Side-chain changes in a nanobody against a Smittium culicis Cx9C protein

The nanobody covered a largely helical surface of its target, the IMS import disulfide relay-system CHCH-CHCH-like Cx9C domain-containing protein of Smittium culicis. This surface ran from an acidic stretch at the N-terminus to a broad patch of aliphatic and aromatic side chains drawn from several helices.

Target sequence: MESILDEVSLNCANQIQDFYQCVETNQTDWKLKCSDLETALSKCSEKYSKKLLLARSKCQTFVNNYETCIKSNQSEPQVCINQLKDLYNCTNDALESDSKKQ

Starting nanobody: QVQLVESGGGLVQAGGSLRLSCAASGRTFSDNVMGWFRQAPGKEREFVAAISRSGRSAYYADSVKGRFTISRDNAKNTVYLQMNSLKPEDTAVYYCAAIPALVLLGPGLYSLGYWGQGTQVTVSS

Predicted structure:
């Protein structure tokens, strides 16, 4: 009944938060410094990994818009709230689009 | 924008109860899985509980299962943590957070996941 995004967010909340904080703290070199946390998150979410990759692909324009906005507004990330909402909605719809015909 | 303000902490005797609240403003509260975390002095922050956007599903750390209940009221943009049967080990600063689920789409994709300032819970013997 819960969406896929909510389900993985509930089950992996700790790994999500740890990875997010590490990336936020190490923005220029997170690939090196946060690799263990990235692995832990990938392990926790591995059940959904193919769907997550497809969602990113389907929502790439919204990913780009959000990333660009955040990079330009790091001191006031709240100005990017609309881009975040759009990306979240696209992601949720993409994850749930594994539908059969009505 | 999202701003998170925790309240409801305090001093309570072991075995007692407290109810924490976290009020969110700005972005629609209903668009985020919400969670509670805690940090005791000198320790790493640990996960306590998370709740789905609908409020129908929750996930708890083993150390609090059966004692703590997370809930939310989307009309009030508020998430709650009911803490029963409190133990001295529950003493910590409690933080609510919007879970930045978008990092699941790829490394380096930031989300507007904010922490509040925290509310102190102290459980005496």
């Amino acid at each position: 009944m819960e969406s896929i995004l909510d389900e993985v967010s509930l089950n992996c909340a700790n790994q999500i938060q740890d990875f997010y904080q590490c990336v936020e703290t190490n923005q220029t070199d997170w690939k090196l410094k946060c690799s263990d946390l990235e692995t832990a998150l990938s392990k926790c979410s591995e059940k959904y990994s193919k769907k997550l990759l497809l969602a990113r692909s389907k929502c790439q324009t919204f990913v780009n818009n959000y990333e660009t906005c955040i990079k330009s507004n790091q001191s006031e990330p709240q100005v990017c709230i609309n881009q975040l909402k759009d990306l979240y909605n696209c992601t949720n719809d993409a994850l749930e689009s594994d539908s059969k015909k009505q | 924008q999202v701003q998170l303000v925790e309240s409801g902490g305090g001093l309570v005797q072991a075995g007692g109860s407290l109810r924490l609240s976290c009020a969110a403003s700005g972005r629609t509260f209903s668009d985020n899985v919400m969670g509670w975390f805690r940090q005791a002095p000198g320790k790493e922050r640990e996960f306590v509980a998370a709740i789905s956007r609908s409020g129908r599903s929750a996930y708890y750390a083993d150390s609090v299962k059966g004692r703590f209940t997370i809930s939310r009221d989307n009309a009030k943009n508020t998430v709650y943590l009911q803490m029963n049967s409190l133990k001295p080990e529950d003493t910590a600063v409690y933080y609510c957070a919007a879970i930045p689920a978008l990092v699941l789409l790829g490394p380096g994709l930031y989300s507007l996941g904010y922490w509040g300032q925290g509310t102190q819970v102290t459980v005496s013997s």

Residues are numbered sequentially along each chain, without an antibody numbering scheme. All structures and binding outcomes were computed by a structure prediction model, and none was measured.

In the starting complex, the binder's CDR2 made polar contacts with target E2, S3 and D6, CDR1 reached target Y88, and the long CDR3 spread over the nonpolar patch. Each candidate was made from the working design, the best so far, and compared with it. All changes were in the binder.

1. The first candidate combined D31S in CDR1 with A101P and G108L in CDR3, and it ranked far lower. S31 lacked the backbone hydrogen bond that D31 had made to target Y88, P101 lay against Y88 instead of target L5, and L108 found no steady partner. Binder L104 also lost target V8 and I16, suggesting that proline or the loss of glycine had reshaped the loop.

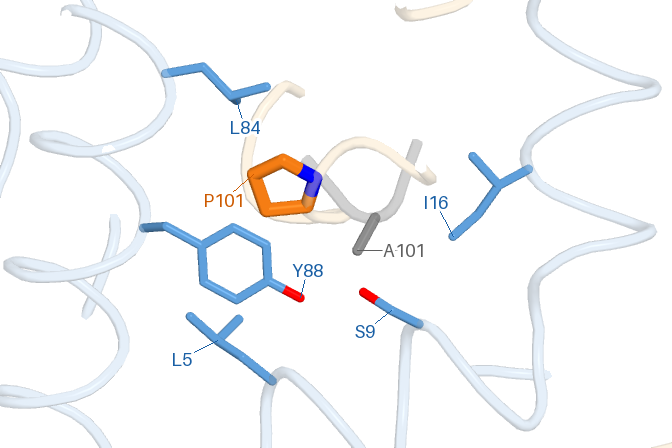
Binder change A101P near target L5, S9 and Y88, with the old side chain in gray, the new one in orange and target residues in blue. Each close-up shows one of several predicted models, with close polar atoms joined by dashes; some don't hold up in repeat predictions, and the text doesn't count them.

2. With I51V in CDR2 and S111N and Y114Q in CDR3, predicted binding was stronger, and this candidate became the working design. Position 51 still only grazed target L10, N111 retained the backbone hydrogen bond to target Y20, and position 114 still had no steady contact. Elsewhere, binder Y59 gained target N11, while binder L102 exchanged target L84 for T91. Contacts at the changed positions did not explain the improvement.

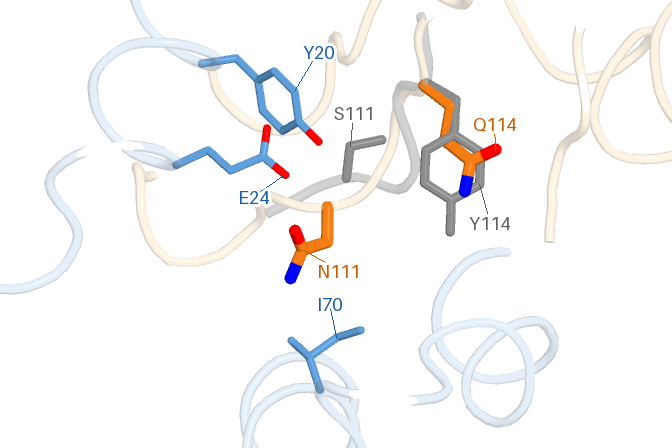
Binder changes S111N and Y114Q with target Y20, E24 and I70, the old binder laid onto the new pose.

3. A candidate carrying A101K, P107L and N111Y, all in CDR3, was expected to be a much weaker binder. K101 formed a salt bridge with target D6, but binder R53 lost hydrogen bonds to D6 and target S3. P107 had rested against target F19, V23 and W30, whereas L107 sat by V63 and L87, and Y111 lost the bond to target Y20. The shift suggested that the rigid proline had helped position the loop.

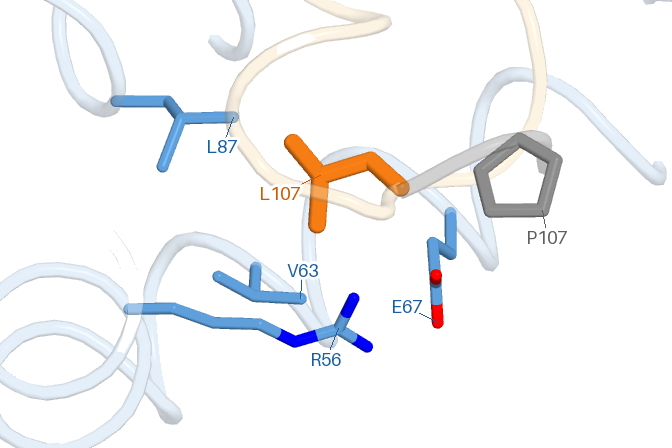
Binder change P107L with target R56, V63, E67 and L87, the old binder laid onto the new pose.

4. The CDR3 changes G108Y, L109Y and L112R gave a lower rank. Y108 took over target V63 and E67, which L109 had covered along with L87, and Y109 moved to target Q27. R112 gave up the leucine's contacts with target Y66 and L84 and only brushed Y20. Losing the leucines' nonpolar contacts probably outweighed what the new rings supplied.

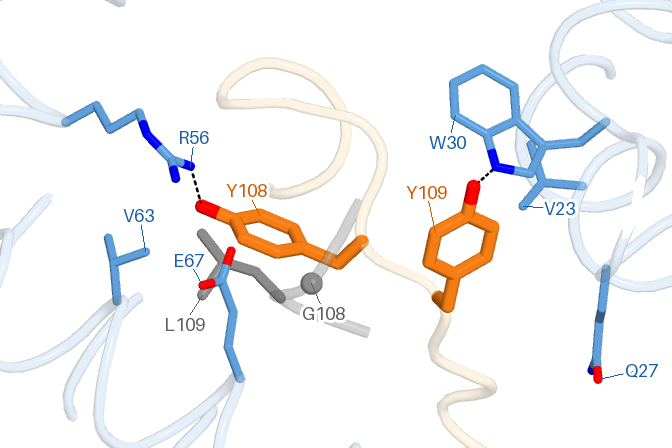
Binder changes L109Y and G108Y with target Q27, W30, V63 and E67, the old binder laid onto the new pose.

5. T28S in CDR1, A58S in CDR2 and N111R in CDR3 left predicted binding about the same, and the working design was retained. Positions 28 and 58 had little contact before or after. R111 replaced the bond to target Y20 with a salt bridge to E24, hydrogen bonds to Q27 and Y66, and contact with I70. These brought no net gain, perhaps because ordering and desolvating a long, charged side chain carries a cost.

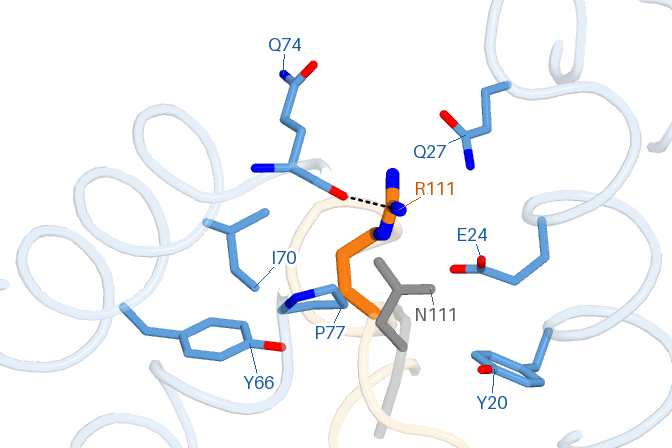
Binder change N111R near target Y20, E24, Q27, Y66 and I70.

6. Predicted binding was weaker when D31L in CDR1 was combined with L104V and N111S in CDR3. L31 settled against target K85 and Y88, which aspartate had only skimmed, and S111 kept the bond to target Y20. L104 had occupied a pocket formed by target V8, I16, L41 and L52, but the shorter valine no longer reached V8. An underfilled pocket was a plausible cause, although the reversion at 111 may also have contributed.

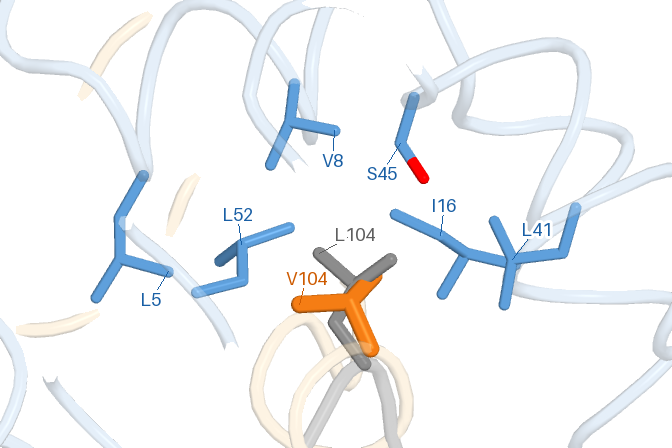
Binder change L104V among target V8, I16, L41 and L52.

7. Pairing D31L with G113E in CDR3 produced a candidate that ranked higher and became the working design. L31 lay against target L84, K85 and Y88, where a nonpolar side chain could suit the leucine, the lysine's aliphatic stem and the aromatic ring. Binder N32 gained a hydrogen bond to Y88. E113 lost the glycine's backbone bond to target Y20 and made no steady contact. The contacts pointed to L31, but neither change was tested alone, and the same leucine had been part of the lower-ranked candidate 6.

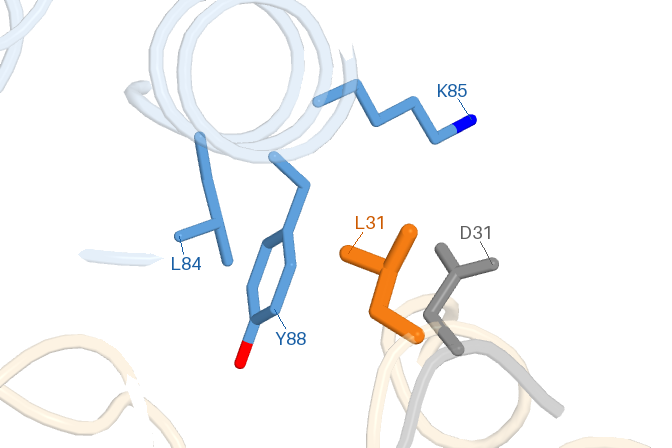
Binder change D31L beside target L84, K85 and Y88.

8. T28A in CDR1, with V103I and L104E in CDR3, made predicted binding much weaker. A28 loosened the contact with target I81, while I103 kept target F19 and added Y20. E104 hydrogen-bonded to target S45 and still touched L41 and L52, but lost V8 and I16. Placing a carboxylate in this nonpolar pocket probably cost more than the hydrogen bond returned.

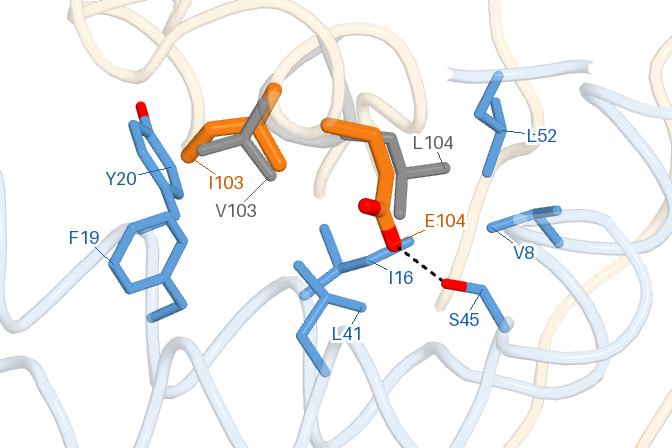
Binder changes L104E and V103I near target I16, F19, L41, S45 and L52.

9. The candidate with L102I and L112R in CDR3 ranked far below the working design. I102 preserved the contacts with target L87 and Y88 and added L84. R112 made a backbone hydrogen bond to target Y20 but left P77 and L84, which leucine had covered, and binder Y110 lost target I70. As in candidate 4, a charged side chain appeared poorly suited to this nonpolar site.

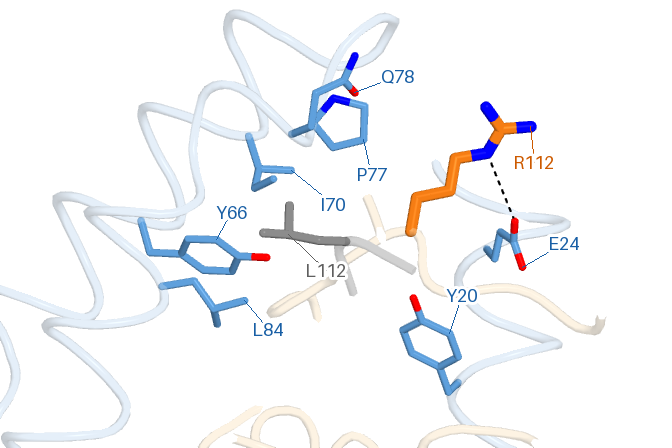
Binder change L112R near target Y20, I70, P77 and L84.

10. R53S and S57H in CDR2, together with Y110M in CDR3, were expected to give a weaker binder. S53 still hydrogen-bonded to target D6 but lacked the arginine's salt bridge and its bonds to target S3 and N92. H57 stayed on target E2 without the backbone bond. M110 moved to target Y20, abandoning the tyrosine's contacts with I70 and P77 and its backbone bond to Y66. Losses in either loop could have accounted for the result.

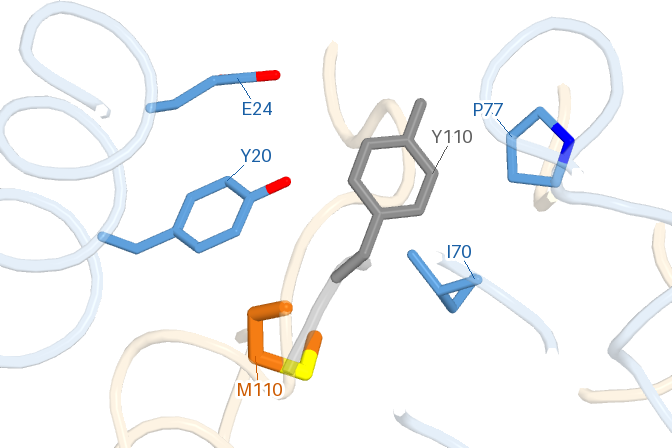
Binder change Y110M near target Y20, I70 and P77.

11. Predicted binding fell sharply with A58I in CDR2 and A101Q and L104M in CDR3. Position 58 remained marginal to target L10. Q101 kept target L5, reached Y88 and hydrogen-bonded to S9, while binder N32 lost its bond to Y88. M104 retained target V8 and I16 but not L41 or L52, suggesting that the pocket needed the branched shape of leucine as well as its nonpolar character.

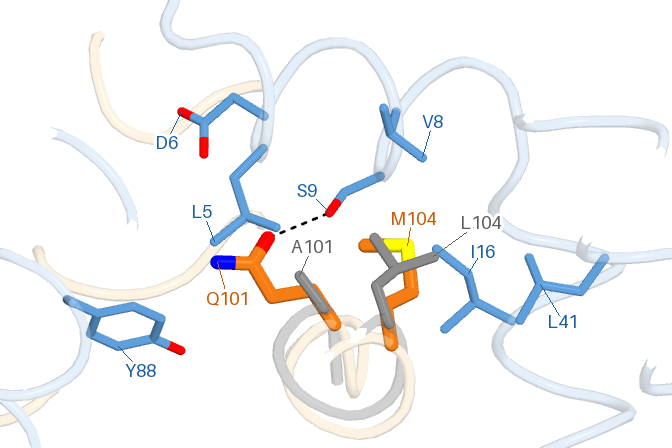
Binder changes L104M and A101Q with target L5, V8, S9, I16, L41 and Y88.

12. Combining R53L in CDR2 with I99L and L105W in CDR3 resulted in a far lower rank. Of the arginine's interactions, L53 kept only the backbone bond to target D6. L99 exchanged contact with target A13 and I16 for a backbone bond to S9. W105 preserved the leucine's contacts with target A55, R56 and T91 and added L52 and V63. Any benefit from the larger ring was apparently outweighed, possibly by the lost charge pairing at 53.

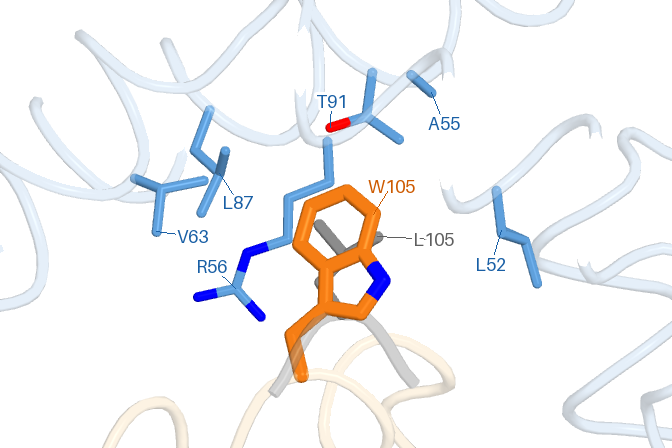
Binder change W105 replacing L105, near target L52, A55, R56, V63 and T91.

13. A much weaker binder was expected from P100N, N111S and L112S in CDR3. P100 had fitted against target I16, Q17 and Y20, whereas N100 made only glancing contacts. S111 kept the bond to Y20 and touched target I70. S112 also bonded to Y20 through the backbone but lost target P77 and L84. Small polar residues at 100 and 112 probably left nonpolar surface poorly covered.

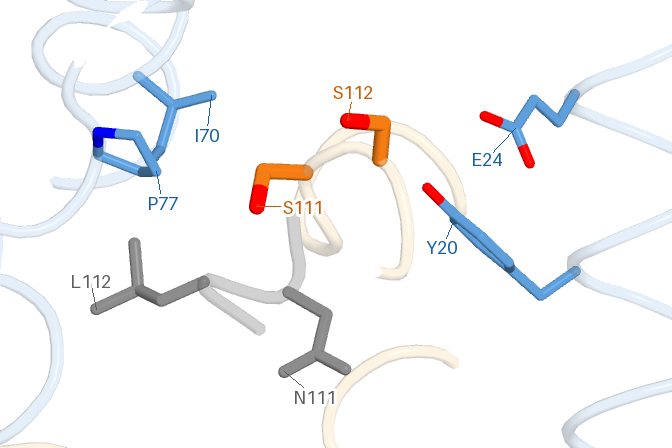
Binder changes L112S and N111S with target Y20, I70 and P77, the old binder laid onto the new pose.

14. G26E in CDR1, R53N in CDR2 and A97L at the start of CDR3 ranked far lower. Position 26 made no steady contact in either form, and L97, replacing an alanine with no steady partner, only grazed target E24. N53 lost the salt bridge to target D6 and the hydrogen bonds to S3, D6 and N92. This was the clearest loss at a changed position, consistent with a need for arginine's reach and charge, although the other changes could have disturbed the nanobody itself.

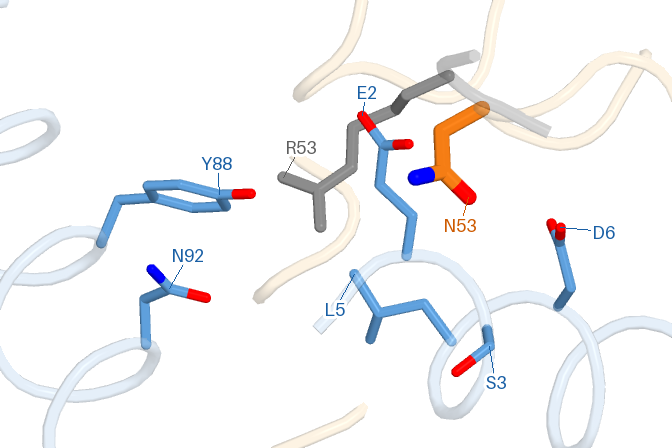
Binder change R53N near target E2, S3, D6 and N92.

15. With A101L and L104G in CDR3, predicted binding was weaker. L101 kept target L5 and added Y88, and binder N32 again lost its bond to that tyrosine. G104 made a backbone hydrogen bond to target R56 but had no side chain to place among V8, I16, L41 and L52. The vacated pocket was a likely contributor, though the contacts did not explain why the decline was smaller than with methionine in candidate 11.

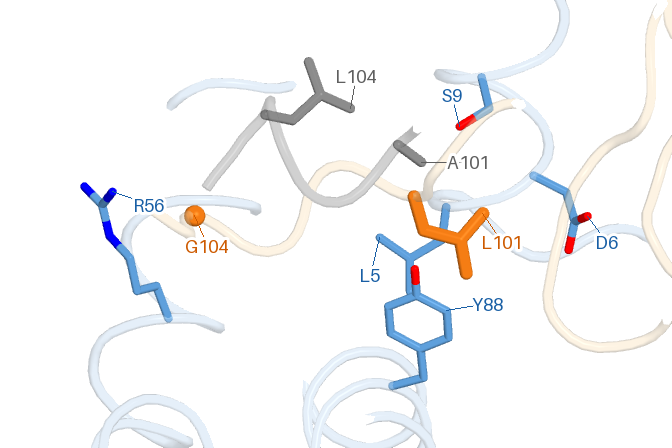
Binder changes L104G and A101L with target L5, R56 and Y88, the old binder laid onto the new pose.

16. The reversion V51I in CDR2, paired with P100N in CDR3, ranked lower. Either residue at 51 was peripheral to target L10. N100 lost the proline's contacts with target Q17 and Y20 and only skimmed S9 and I16. Together with candidate 13, this suggested that the proline ring supplied both nonpolar contact and a useful backbone constraint.

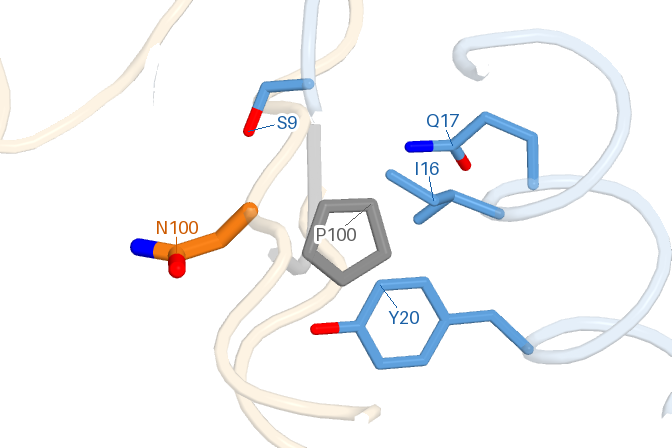
Binder change P100N near target S9, I16, Q17 and Y20.

17. The candidate with L31M in CDR1 and A101Y in CDR3 was expected to bind more weakly. M31 kept target Y88 but lost L84 and K85. Y101 retained target L5, reached Y88 and T91, and hydrogen-bonded to T91 and N92, while binder T28 and Y59 lost target I81 and N11. The added bulk at 101 may have shifted neighboring loops, although its effect could not be separated from the reduced contact at 31.

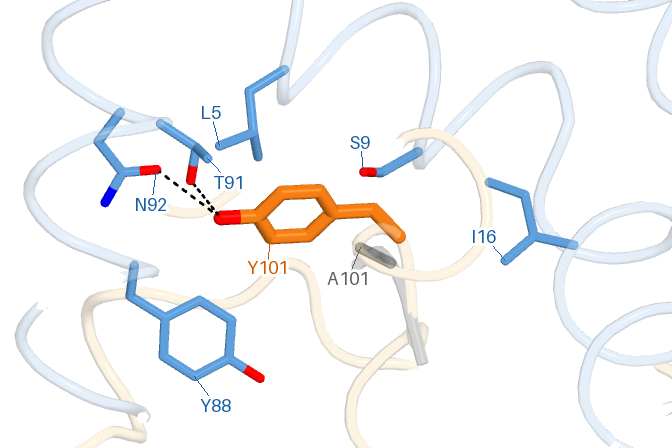
Binder change A101Y near target L5, Y88, T91 and N92.

Candidate 7 was the best design overall. It carried I51V, S111N and Y114Q from candidate 2, plus D31L and G113E. It ranked far higher than the starting nanobody, and its interface was predicted with confidence.

Final nanobody: QVQLVESGGGLVQAGGSLRLSCAASGRTFSLNVMGWFRQAPGKEREFVAAVSRSGRSAYYADSVKGRFTISRDNAKNTVYLQMNSLKPEDTAVYYCAAIPALVLLGPGLYNLEQWGQGTQVTVSS

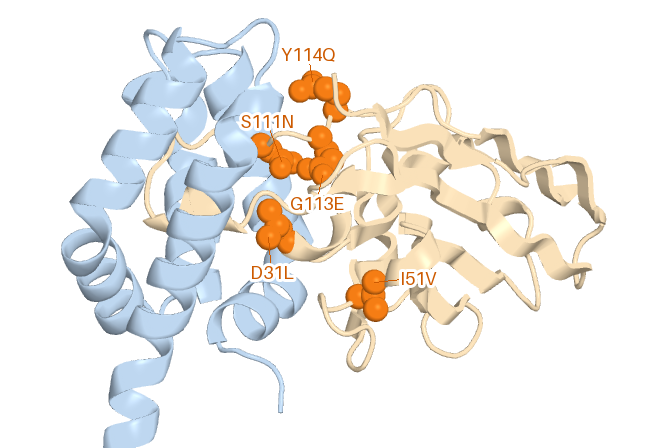
The whole final complex, with the target in pale blue, the binder in pale orange and side chains that differ from the start as orange spheres.

Because changes always came in groups, the preferences at individual positions remain inferences. The predictions favored a binder with a largely nonpolar CDR3: leucine at 104 in the pocket of target V8, I16, L41 and L52, leucine at 112 against target P77 and L84, and proline at 100 against target I16, Q17 and Y20. Binder P107, L109 and Y110 extended this cover across target W30, L87 and I70. At the acidic N-terminus, the predictions favored arginine at 53, paired with target D6, alongside serines bonded to target E2. Leucine at 31 appeared to suit target L84, K85 and Y88.

The predictions disfavored charged or small polar side chains at 104 and 112, a shorter or unbranched residue at 104, replacement of the prolines at 100 and 107, and neutral residues at 53. They also favored keeping 101 small, since every replacement of that alanine reached target Y88 and belonged to a lower-ranked candidate. New salt bridges and hydrogen bonds did not earn a higher rank when they came at the expense of the existing nonpolar fit.